Student: How does a binder grip a site where greasy side chains sit among positive charges? The target is the Clp protease adaptor ClpS from Chitinophaga, and the binder is a nanobody.

Target: MDKMYNVHISGYREGKLPFVSLVKLLLKYKNMSLEDARATVDKVWARKPIAVEFTDLNTATEFSKSADEAGLNCIVNEQP

Starting nanobody: EVQLVESGGGLVQAGGSLRLSCVASGIISSDDAFAWYRQPPGNERDWVATIFLTLTIYADSVKGRFTVSRDNAKNTLYLQMNSLEPEDTATYYCWDDDYGIWGQGTLVTVSS

Predicted complex (target, then binder):
Amino acid sequence: MDKMYNVHISGYREGKLPFVSLVKLLLKYKNMSLEDARATVDKVWARKPIAVEFTDLNTATEFSKSADEAGLNCIVNEQP
Amino acid sequence: EVQLVESGGGLVQAGGSLRLSCVASGIISSDDAFAWYRQPPGNERDWVATIFLTLTIYADSVKGRFTVSRDNAKNTLYLQMNSLEPEDTATYYCWDDDYGIWGQGTLVTVSS
Repeated sequence: MDKMYNVHISGYREGKLPFVSLVKLLLKYKNMSLEDARATVDKVWARKPIAVEFTDLNTATEFSKSADEAGLNCIVNEQP
Repeated sequence: EVQLVESGGGLVQAGGSLRLSCVASGIISSDDAFAWYRQPPGNERDWVATIFLTLTIYADSVKGRFTVSRDNAKNTLYLQMNSLEPEDTATYYCWDDDYGIWGQGTLVTVSS
């Protein structure tokens, strides 16, 4: 059974504006269209939690580390 | 070697409009993310708007009144400011997020 991983983004830290960074990450790691990446970022802007799915833990961890450096509050979990 | 120069600031009455320009010199990618910030007198710099490719994002305080745009052929970033209020009085800076550089700023004063 293939394992899936989520990077949960629950918010962003005070004084940070990570939204362009998040767009760039979504384009790079998820091959999203700019429109879909914008929709995802709009949810984070509105303080709505999101999850980004990955099939590989190393990739999820790289994404999560970059998002954290940009000021996003995120954790990596294996899907049940 | 990469420089940003803002212009277009000045004194304007409340309700008026003003267009700021930011000209980039040097080697600049058309894919760079650019932003406008402003620093009200005696306060810290506040983010105003960002443009990246066709994506534009605005601070809530300026949404619907300000429009950011770019002309890649001229390496120029614009900020169109409409319905100006005295609270918009600030020095406006442009920022290249990819190079991590600021312009020198242009002063906008909105009188009541």

Tutor: It must cover nonpolar surface while accommodating the target's Lys24 and Arg38 on this mostly helical site. Every structure and outcome here is predicted, and none is measured. Numbering is sequential along each chain. Substitutions are always in the binder, and each mutant is compared with the reference, the best design so far.

Student: Take alanine 33 to tryptophan with threonine 50 to phenylalanine. Ala33 in CDR1 grazes the target's Val20 and Lys24, and Thr50 in CDR2 rests on Val20. Does this enhance binding?

Tutor: No, it reduces predicted binding. No reliable pose emerges; perhaps two large rings crowd Val20.

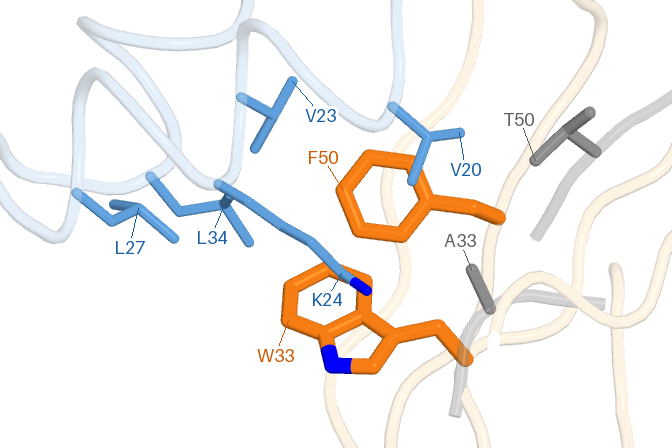
Alanine 33 to tryptophan and threonine 50 to phenylalanine near Val20 and Lys24, with old side chains gray, new ones orange and target residues blue. Throughout, dashed lines are the polar contacts of just the one model drawn; the text goes by what most predictions agree on, which may be fewer bonds.

Student: In CDR2, Thr50, Leu53 and Leu55 meet the target's Val20, Leu34, and Val23 and Arg38, respectively. Do threonine 50 to glutamine, leucine 53 to tyrosine and leucine 55 to glutamate compromise binding?

Tutor: Yes, severely in the prediction, leaving the pose uncertain. Polar groups may suit this greasy patch poorly, even with Arg38 nearby.

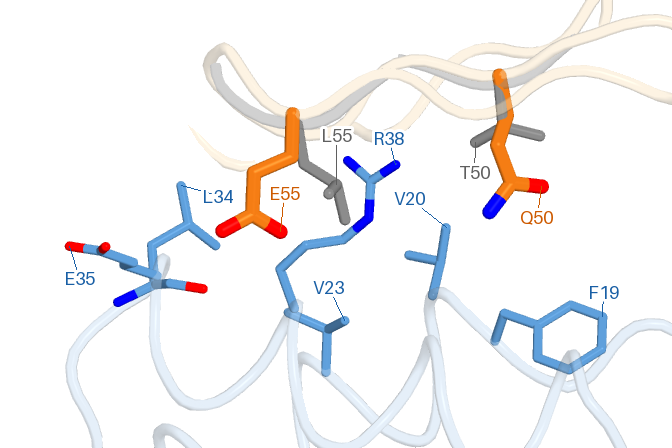
Leucine 55 to glutamate and threonine 50 to glutamine, overlaid on the reference pose near Val20, Val23 and Arg38.

Student: Leu55 lies against the target's Val23 and Arg38, and Thr56 makes a backbone hydrogen bond with Arg38. How do leucine 55 to arginine and threonine 56 to tyrosine change binding?

Tutor: They erode predicted binding, with no dependable pose. The new arginine may repel Arg38.

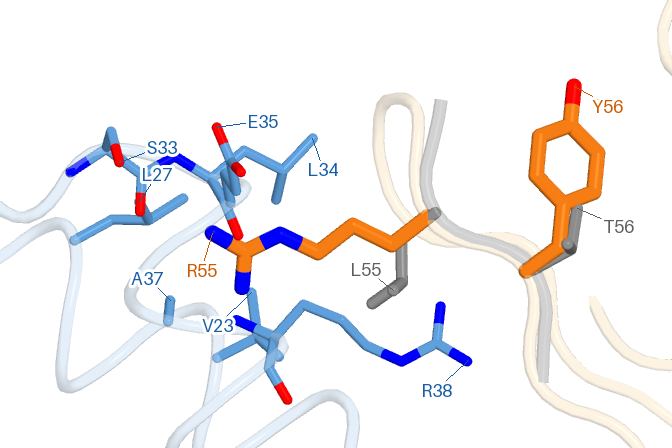
Leucine 55 to arginine and threonine 56 to tyrosine, overlaid on the reference pose near Val23 and Arg38.

Student: Does alanine 33 to methionine with threonine 56 to tyrosine enhance binding? The originals brush the target's Val20 and Lys24 and hydrogen-bond to Arg38, respectively.

Tutor: No, predicted binding falls. Both add bulk, but without a trustworthy pose the cause stays open.

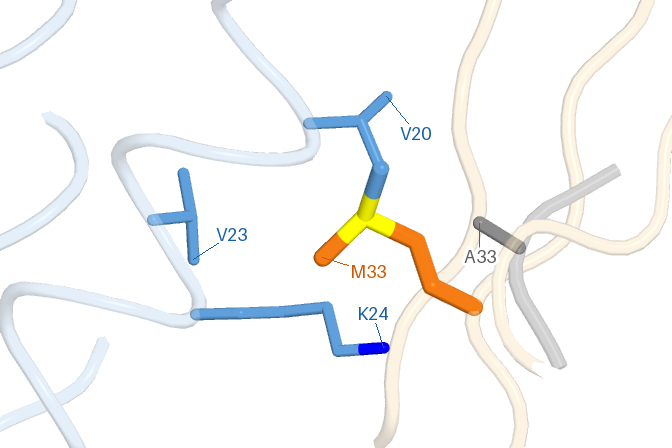
Alanine 33 to methionine beside Val20, Val23 and Lys24.

Student: Ile57 in CDR2 skims the target's Phe19 and Val20, and Asp97 in CDR3 skims Lys24. Do isoleucine 57 to phenylalanine and aspartate 97 to leucine compromise binding?

Tutor: No, they bring a large predicted improvement, and this becomes the reference. Phe57 nestles against the target's Phe19, Arg38 and Trp45, while Leu97 makes no lasting contact and Thr50 loosens from Val20. A flat ring suits aromatic neighbours and arginine's planar end, so Phe57 is the likelier contributor, though neither substitution is tested alone.

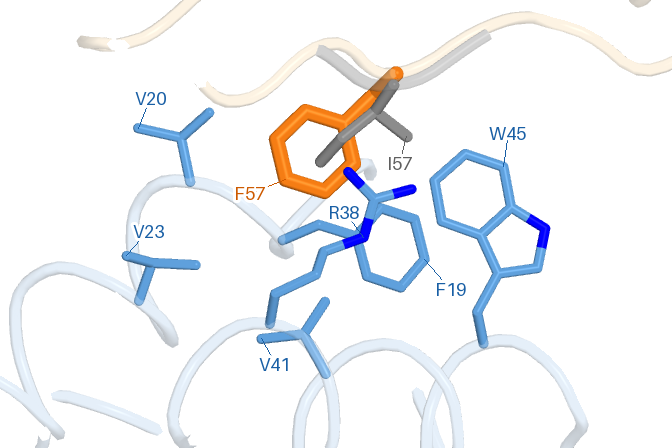
Isoleucine 57 to phenylalanine among Phe19, Arg38 and Trp45.

Student: Thr50 now just grazes the target's Val20, while Leu55 covers Val23, Leu34 and Arg38. How do threonine 50 to arginine and leucine 55 to phenylalanine change binding?

Tutor: They sharply erode predicted binding, and the pose is unresolved. Burying a charge beside Val20 could be costly, as could crowding leucine's niche.

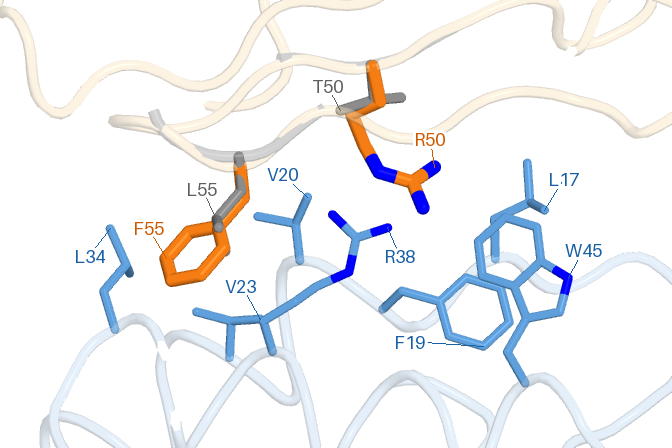
Threonine 50 to arginine and leucine 55 to phenylalanine, overlaid on the reference pose near Val20, Val23 and Arg38.

Student: Consider leucine 55 to phenylalanine, phenylalanine 57 to methionine and aspartate 98 to histidine. Leu55 and Phe57 cover the target's Phe19, Val23, Leu34, Arg38 and Trp45, and Asp98 in CDR3 forms a salt bridge with Lys24. Is binding enhanced?

Tutor: No, predicted binding drops steeply, without a credible pose. Mostly neutral histidine probably cannot keep the salt bridge, and both packing residues change too.

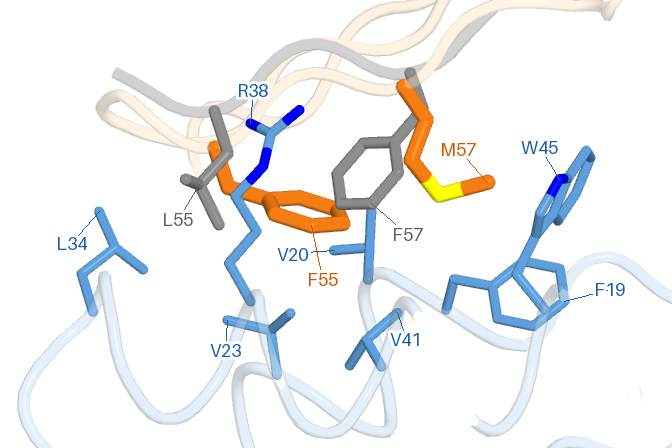
Leucine 55 to phenylalanine and phenylalanine 57 to methionine near Phe19, Val23, Arg38 and Trp45.

Student: Ala33 brushes the target's Val20, and Phe52 in CDR2 spans Val20, Val23 and Lys24. Do alanine 33 to tryptophan and phenylalanine 52 to proline compromise binding?

Tutor: Yes, heavily in the prediction, and no pose is convincing. Proline removes a broad ring and may distort the loop.

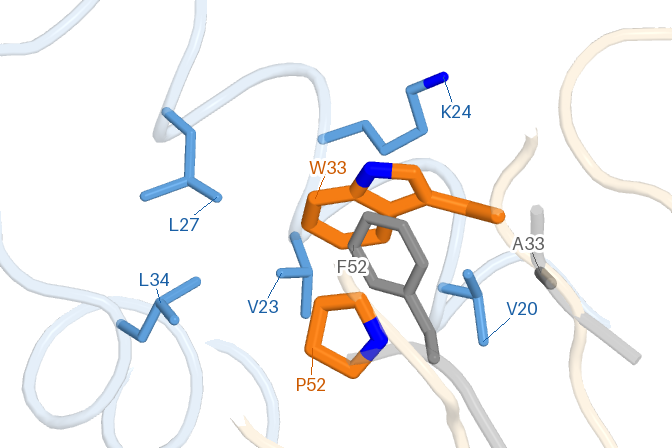
Alanine 33 to tryptophan and phenylalanine 52 to proline near Val20, Val23 and Lys24.

Student: How do threonine 54 to tryptophan and leucine 55 to tryptophan change binding? Thr54 in CDR2 skims the target's Leu34, and Leu55 sits on Val23, Leu34 and Arg38.

Tutor: They greatly erode predicted binding, leaving the placement uncertain. Adjacent tryptophans may be too bulky here.

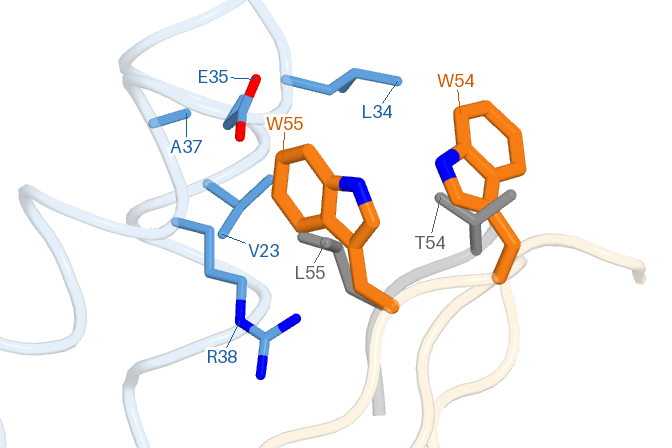
Leucine 55 to tryptophan and threonine 54 to tryptophan near Val23, Leu34 and Arg38.

Student: Ser30 in CDR1 and Leu97 and Tyr99 in CDR3 have no lasting target contact. Do serine 30 to proline, leucine 97 to glutamate and tyrosine 99 to leucine enhance binding?

Tutor: Yes, predicted binding improves, and all three carry forward into the new reference. Only Glu97 reaches the target, brushing Val20 and Ser21, so contacts hardly explain the gain. Proline might stiffen CDR1, or glutamate might complement the site's positive charge.

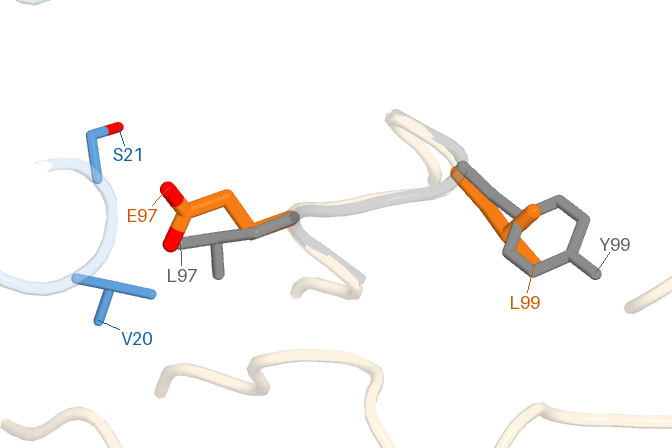
Leucine 97 to glutamate and tyrosine 99 to leucine, with Val20 and Ser21.

Student: Leu53 touches the target's Leu34, Phe57 meets Phe19, Val20, Arg38 and Trp45, and Asp98 pairs with Lys24. Do leucine 53 to glutamate, phenylalanine 57 to methionine and aspartate 98 to glutamate compromise binding?

Tutor: Yes, by a wide predicted margin. Glu98 keeps the salt bridge and Thr50 settles back on Val20, but Glu53 scarcely reaches Leu34 and Met57 holds only Phe19 and Trp45. Thinner nonpolar coverage is a plausible cause.

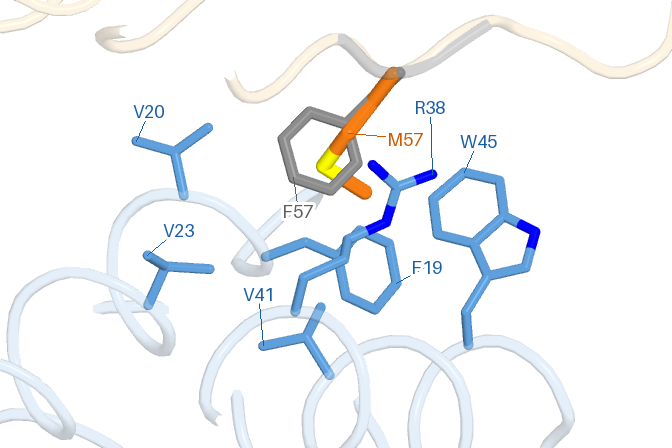
Phenylalanine 57 to methionine among Phe19, Val20, Arg38 and Trp45.

Student: How do proline 30 to glutamate, phenylalanine 57 to leucine and glycine 100 to glutamate change binding? Only Phe57 steadily touches the target, at Phe19, Val20, Arg38 and Trp45.

Tutor: They strongly erode predicted binding. Neither glutamate engages the target, Leu57 retains just Arg38 and Trp45, and Leu55 slips off Leu34. Leucine seems unable to replace the ring, though the glutamates could also disturb their loops.

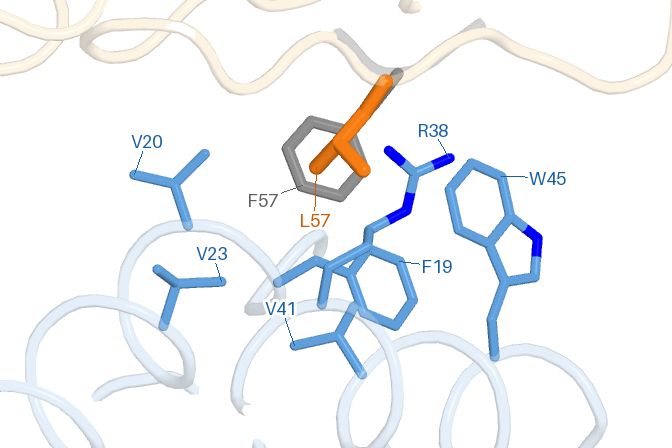
Phenylalanine 57 to leucine among Phe19, Val20, Arg38 and Trp45.

Student: Phe52 covers the target's Val20, Val23 and Lys24, Tyr58 in CDR2 grazes Trp45, and Asp98 pairs with Lys24. Do phenylalanine 52 to glutamate, tyrosine 58 to asparagine and aspartate 98 to glutamate enhance binding?

Tutor: No, predicted binding is much weaker, with no settled pose. A carboxylate against valines probably costs more than Lys24 can repay.

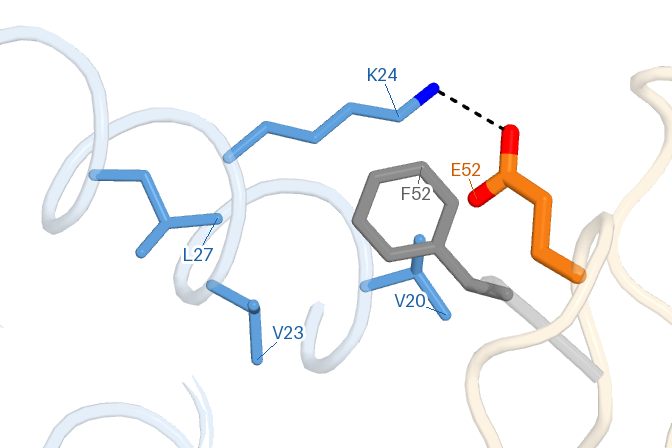
Phenylalanine 52 to glutamate beside Val20, Val23 and Lys24.

Student: Do leucine 55 to lysine, tyrosine 58 to leucine and glutamate 97 to tyrosine compromise binding? Leu55 contacts the target's Val23, Leu34 and Arg38, Tyr58 skims Trp45, and Glu97 skims Val20 and Ser21.

Tutor: Yes, the predicted loss is large and the pose doubtful. Adding a positive charge while removing a negative one may be unwelcome at this basic site.

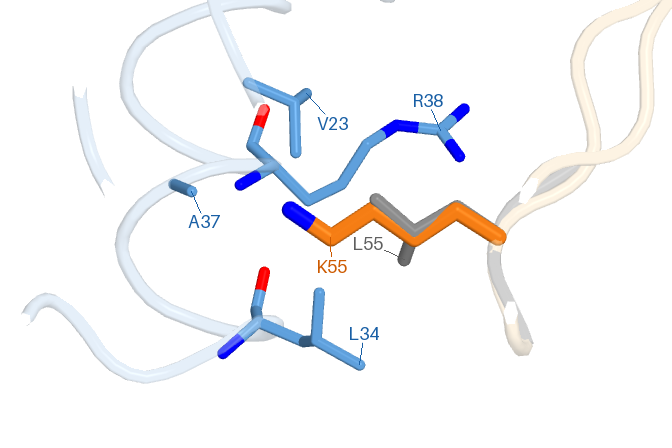
Leucine 55 to lysine, overlaid on the reference pose near Val23, Leu34 and Arg38.

Student: Ala33 now rests on the target's Val20, Phe57 meets Phe19, Val20, Arg38 and Trp45, and Asp98 pairs with Lys24. How do alanine 33 to tryptophan, phenylalanine 57 to tryptophan and aspartate 98 to glutamate change binding?

Tutor: They erode predicted binding badly. Trp33 still touches Val20 and Glu98 still pairs with Lys24, while Trp57 trades Trp45 for Val23. The larger ring may sit differently, but such similar contacts explain the loss only partly.

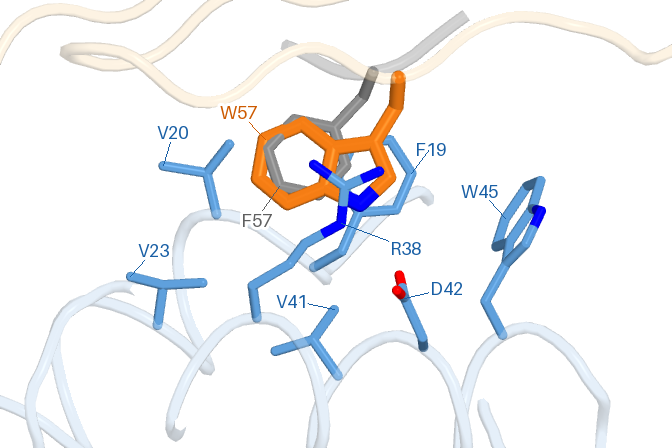
Phenylalanine 57 to tryptophan among Phe19, Val23, Arg38 and Trp45.

Student: Phe52 and Leu55 together cover the target's Val20, Val23, Lys24, Leu34 and Arg38, and Tyr58 brushes Trp45. Do phenylalanine 52 to aspartate, leucine 55 to isoleucine and tyrosine 58 to leucine enhance binding?

Tutor: No, predicted binding plunges, and no reliable pose appears. Like glutamate, aspartate at 52 would put charge against nonpolar surface.

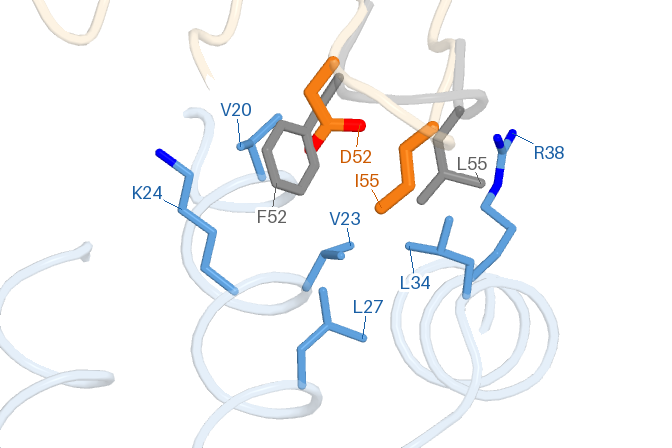
Phenylalanine 52 to aspartate and leucine 55 to isoleucine, overlaid on the reference pose near Val20, Val23 and Leu34.

Student: Leu55 lies on the target's Val23, Leu34 and Arg38, and Thr56 has its backbone hydrogen bond with Arg38. Do leucine 55 to phenylalanine and threonine 56 to isoleucine compromise binding?

Tutor: Yes, greatly in the prediction. Phe55 swaps Leu34 for Ala37, Ile56 loses the hydrogen bond, Leu53 leaves Leu34, and Phe57 exchanges Arg38 for Val41. Such widespread changes suggest that CDR2 shifts.

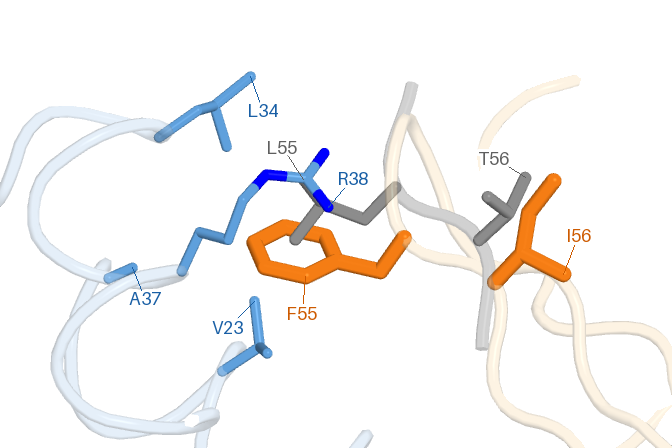
Leucine 55 to phenylalanine and threonine 56 to isoleucine near Leu34, Ala37 and Arg38.

Student: Thr50 grazes the target's Val20, Phe52 spans Val20, Val23 and Lys24, and Thr56 bonds to Arg38. How do threonine 50 to methionine, phenylalanine 52 to tryptophan and threonine 56 to aspartate change binding?

Tutor: They deeply erode predicted binding. Yet Met50 presses on Val20, Trp52 adds Leu27, and Asp56 keeps the backbone bond. Leu53 does lose Leu34, perhaps displaced by the added bulk, but the contacts give no clear explanation.

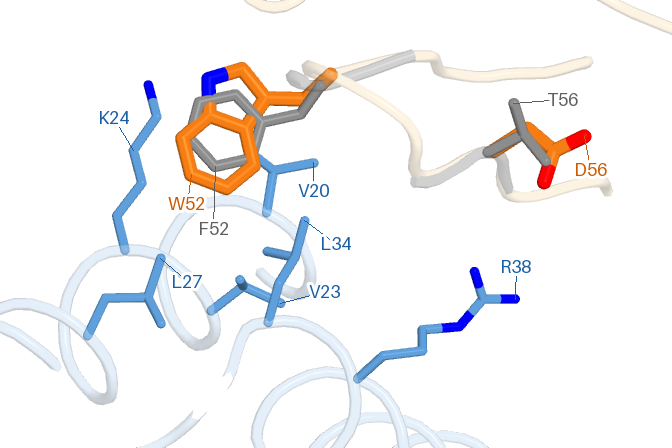
Phenylalanine 52 to tryptophan and threonine 56 to aspartate near Val20, Leu27 and Arg38.

Student: Do phenylalanine 52 to valine and leucine 55 to isoleucine enhance binding? Phe52 covers the target's Val20, Val23 and Lys24, and Leu55 covers Val23, Leu34 and Arg38.

Tutor: No, predicted binding is far weaker. Val52 reaches only Val20, Ile55 misses Leu34, and Phe57 exchanges Arg38 for Val41. Both replacements are greasy, so reach and shape probably matter too.

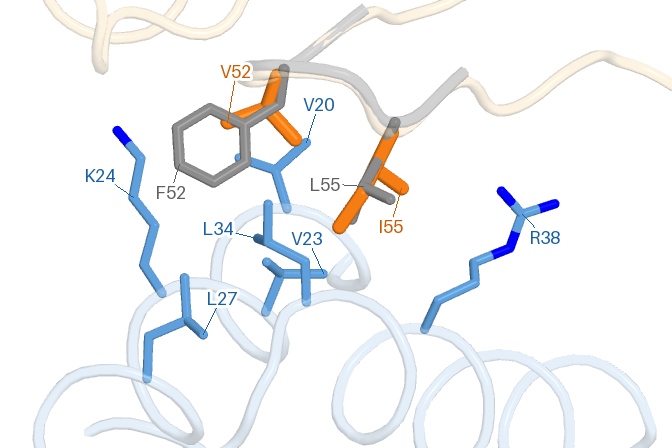
Leucine 55 to isoleucine and phenylalanine 52 to valine near Val20, Val23, Lys24 and Leu34.

Student: Which design is best overall?

Tutor: The reference with serine 30 to proline, isoleucine 57 to phenylalanine, aspartate 97 to glutamate by way of leucine, and tyrosine 99 to leucine. It is predicted to bind far better than the start, with moderate confidence in its interface.

Final nanobody: EVQLVESGGGLVQAGGSLRLSCVASGIISPDDAFAWYRQPPGNERDWVATIFLTLTFYADSVKGRFTVSRDNAKNTLYLQMNSLEPEDTATYYCWDEDLGIWGQGTLVTVSS

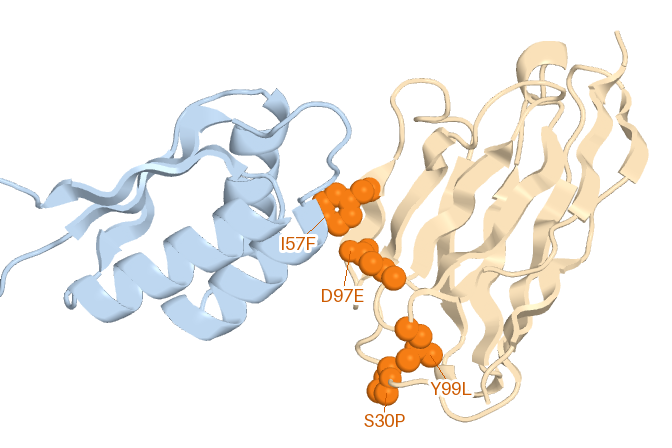
The whole final complex, with the target pale blue, the binder pale orange and side chains that differ from the start as orange spheres.

Student: What does this target want from a binder?

Tutor: The predictions favor a closely fitted nonpolar CDR2: phenylalanine at 52 over the target's Val20, Val23 and Lys24, phenylalanine at 57 against Phe19, Val20, Arg38 and Trp45, leucine at 53 on Leu34, and leucine at 55 across Val23, Leu34 and Arg38. The binder's Ala33 rests on Val20, and framework Trp47, never varied, meets Leu17 and Trp45. Thr56 supplies a backbone hydrogen bond with Arg38, and Asp98 a salt bridge with Lys24.

Because the substitutions come in groups, single-position lessons remain inferences. Still, the predictions favor keeping 33 and 50 small, and avoiding charge at 50, 52, 53 and 55, tryptophan at 52, 55 and 57, and any replacement for the phenylalanine rings that covers less of the target.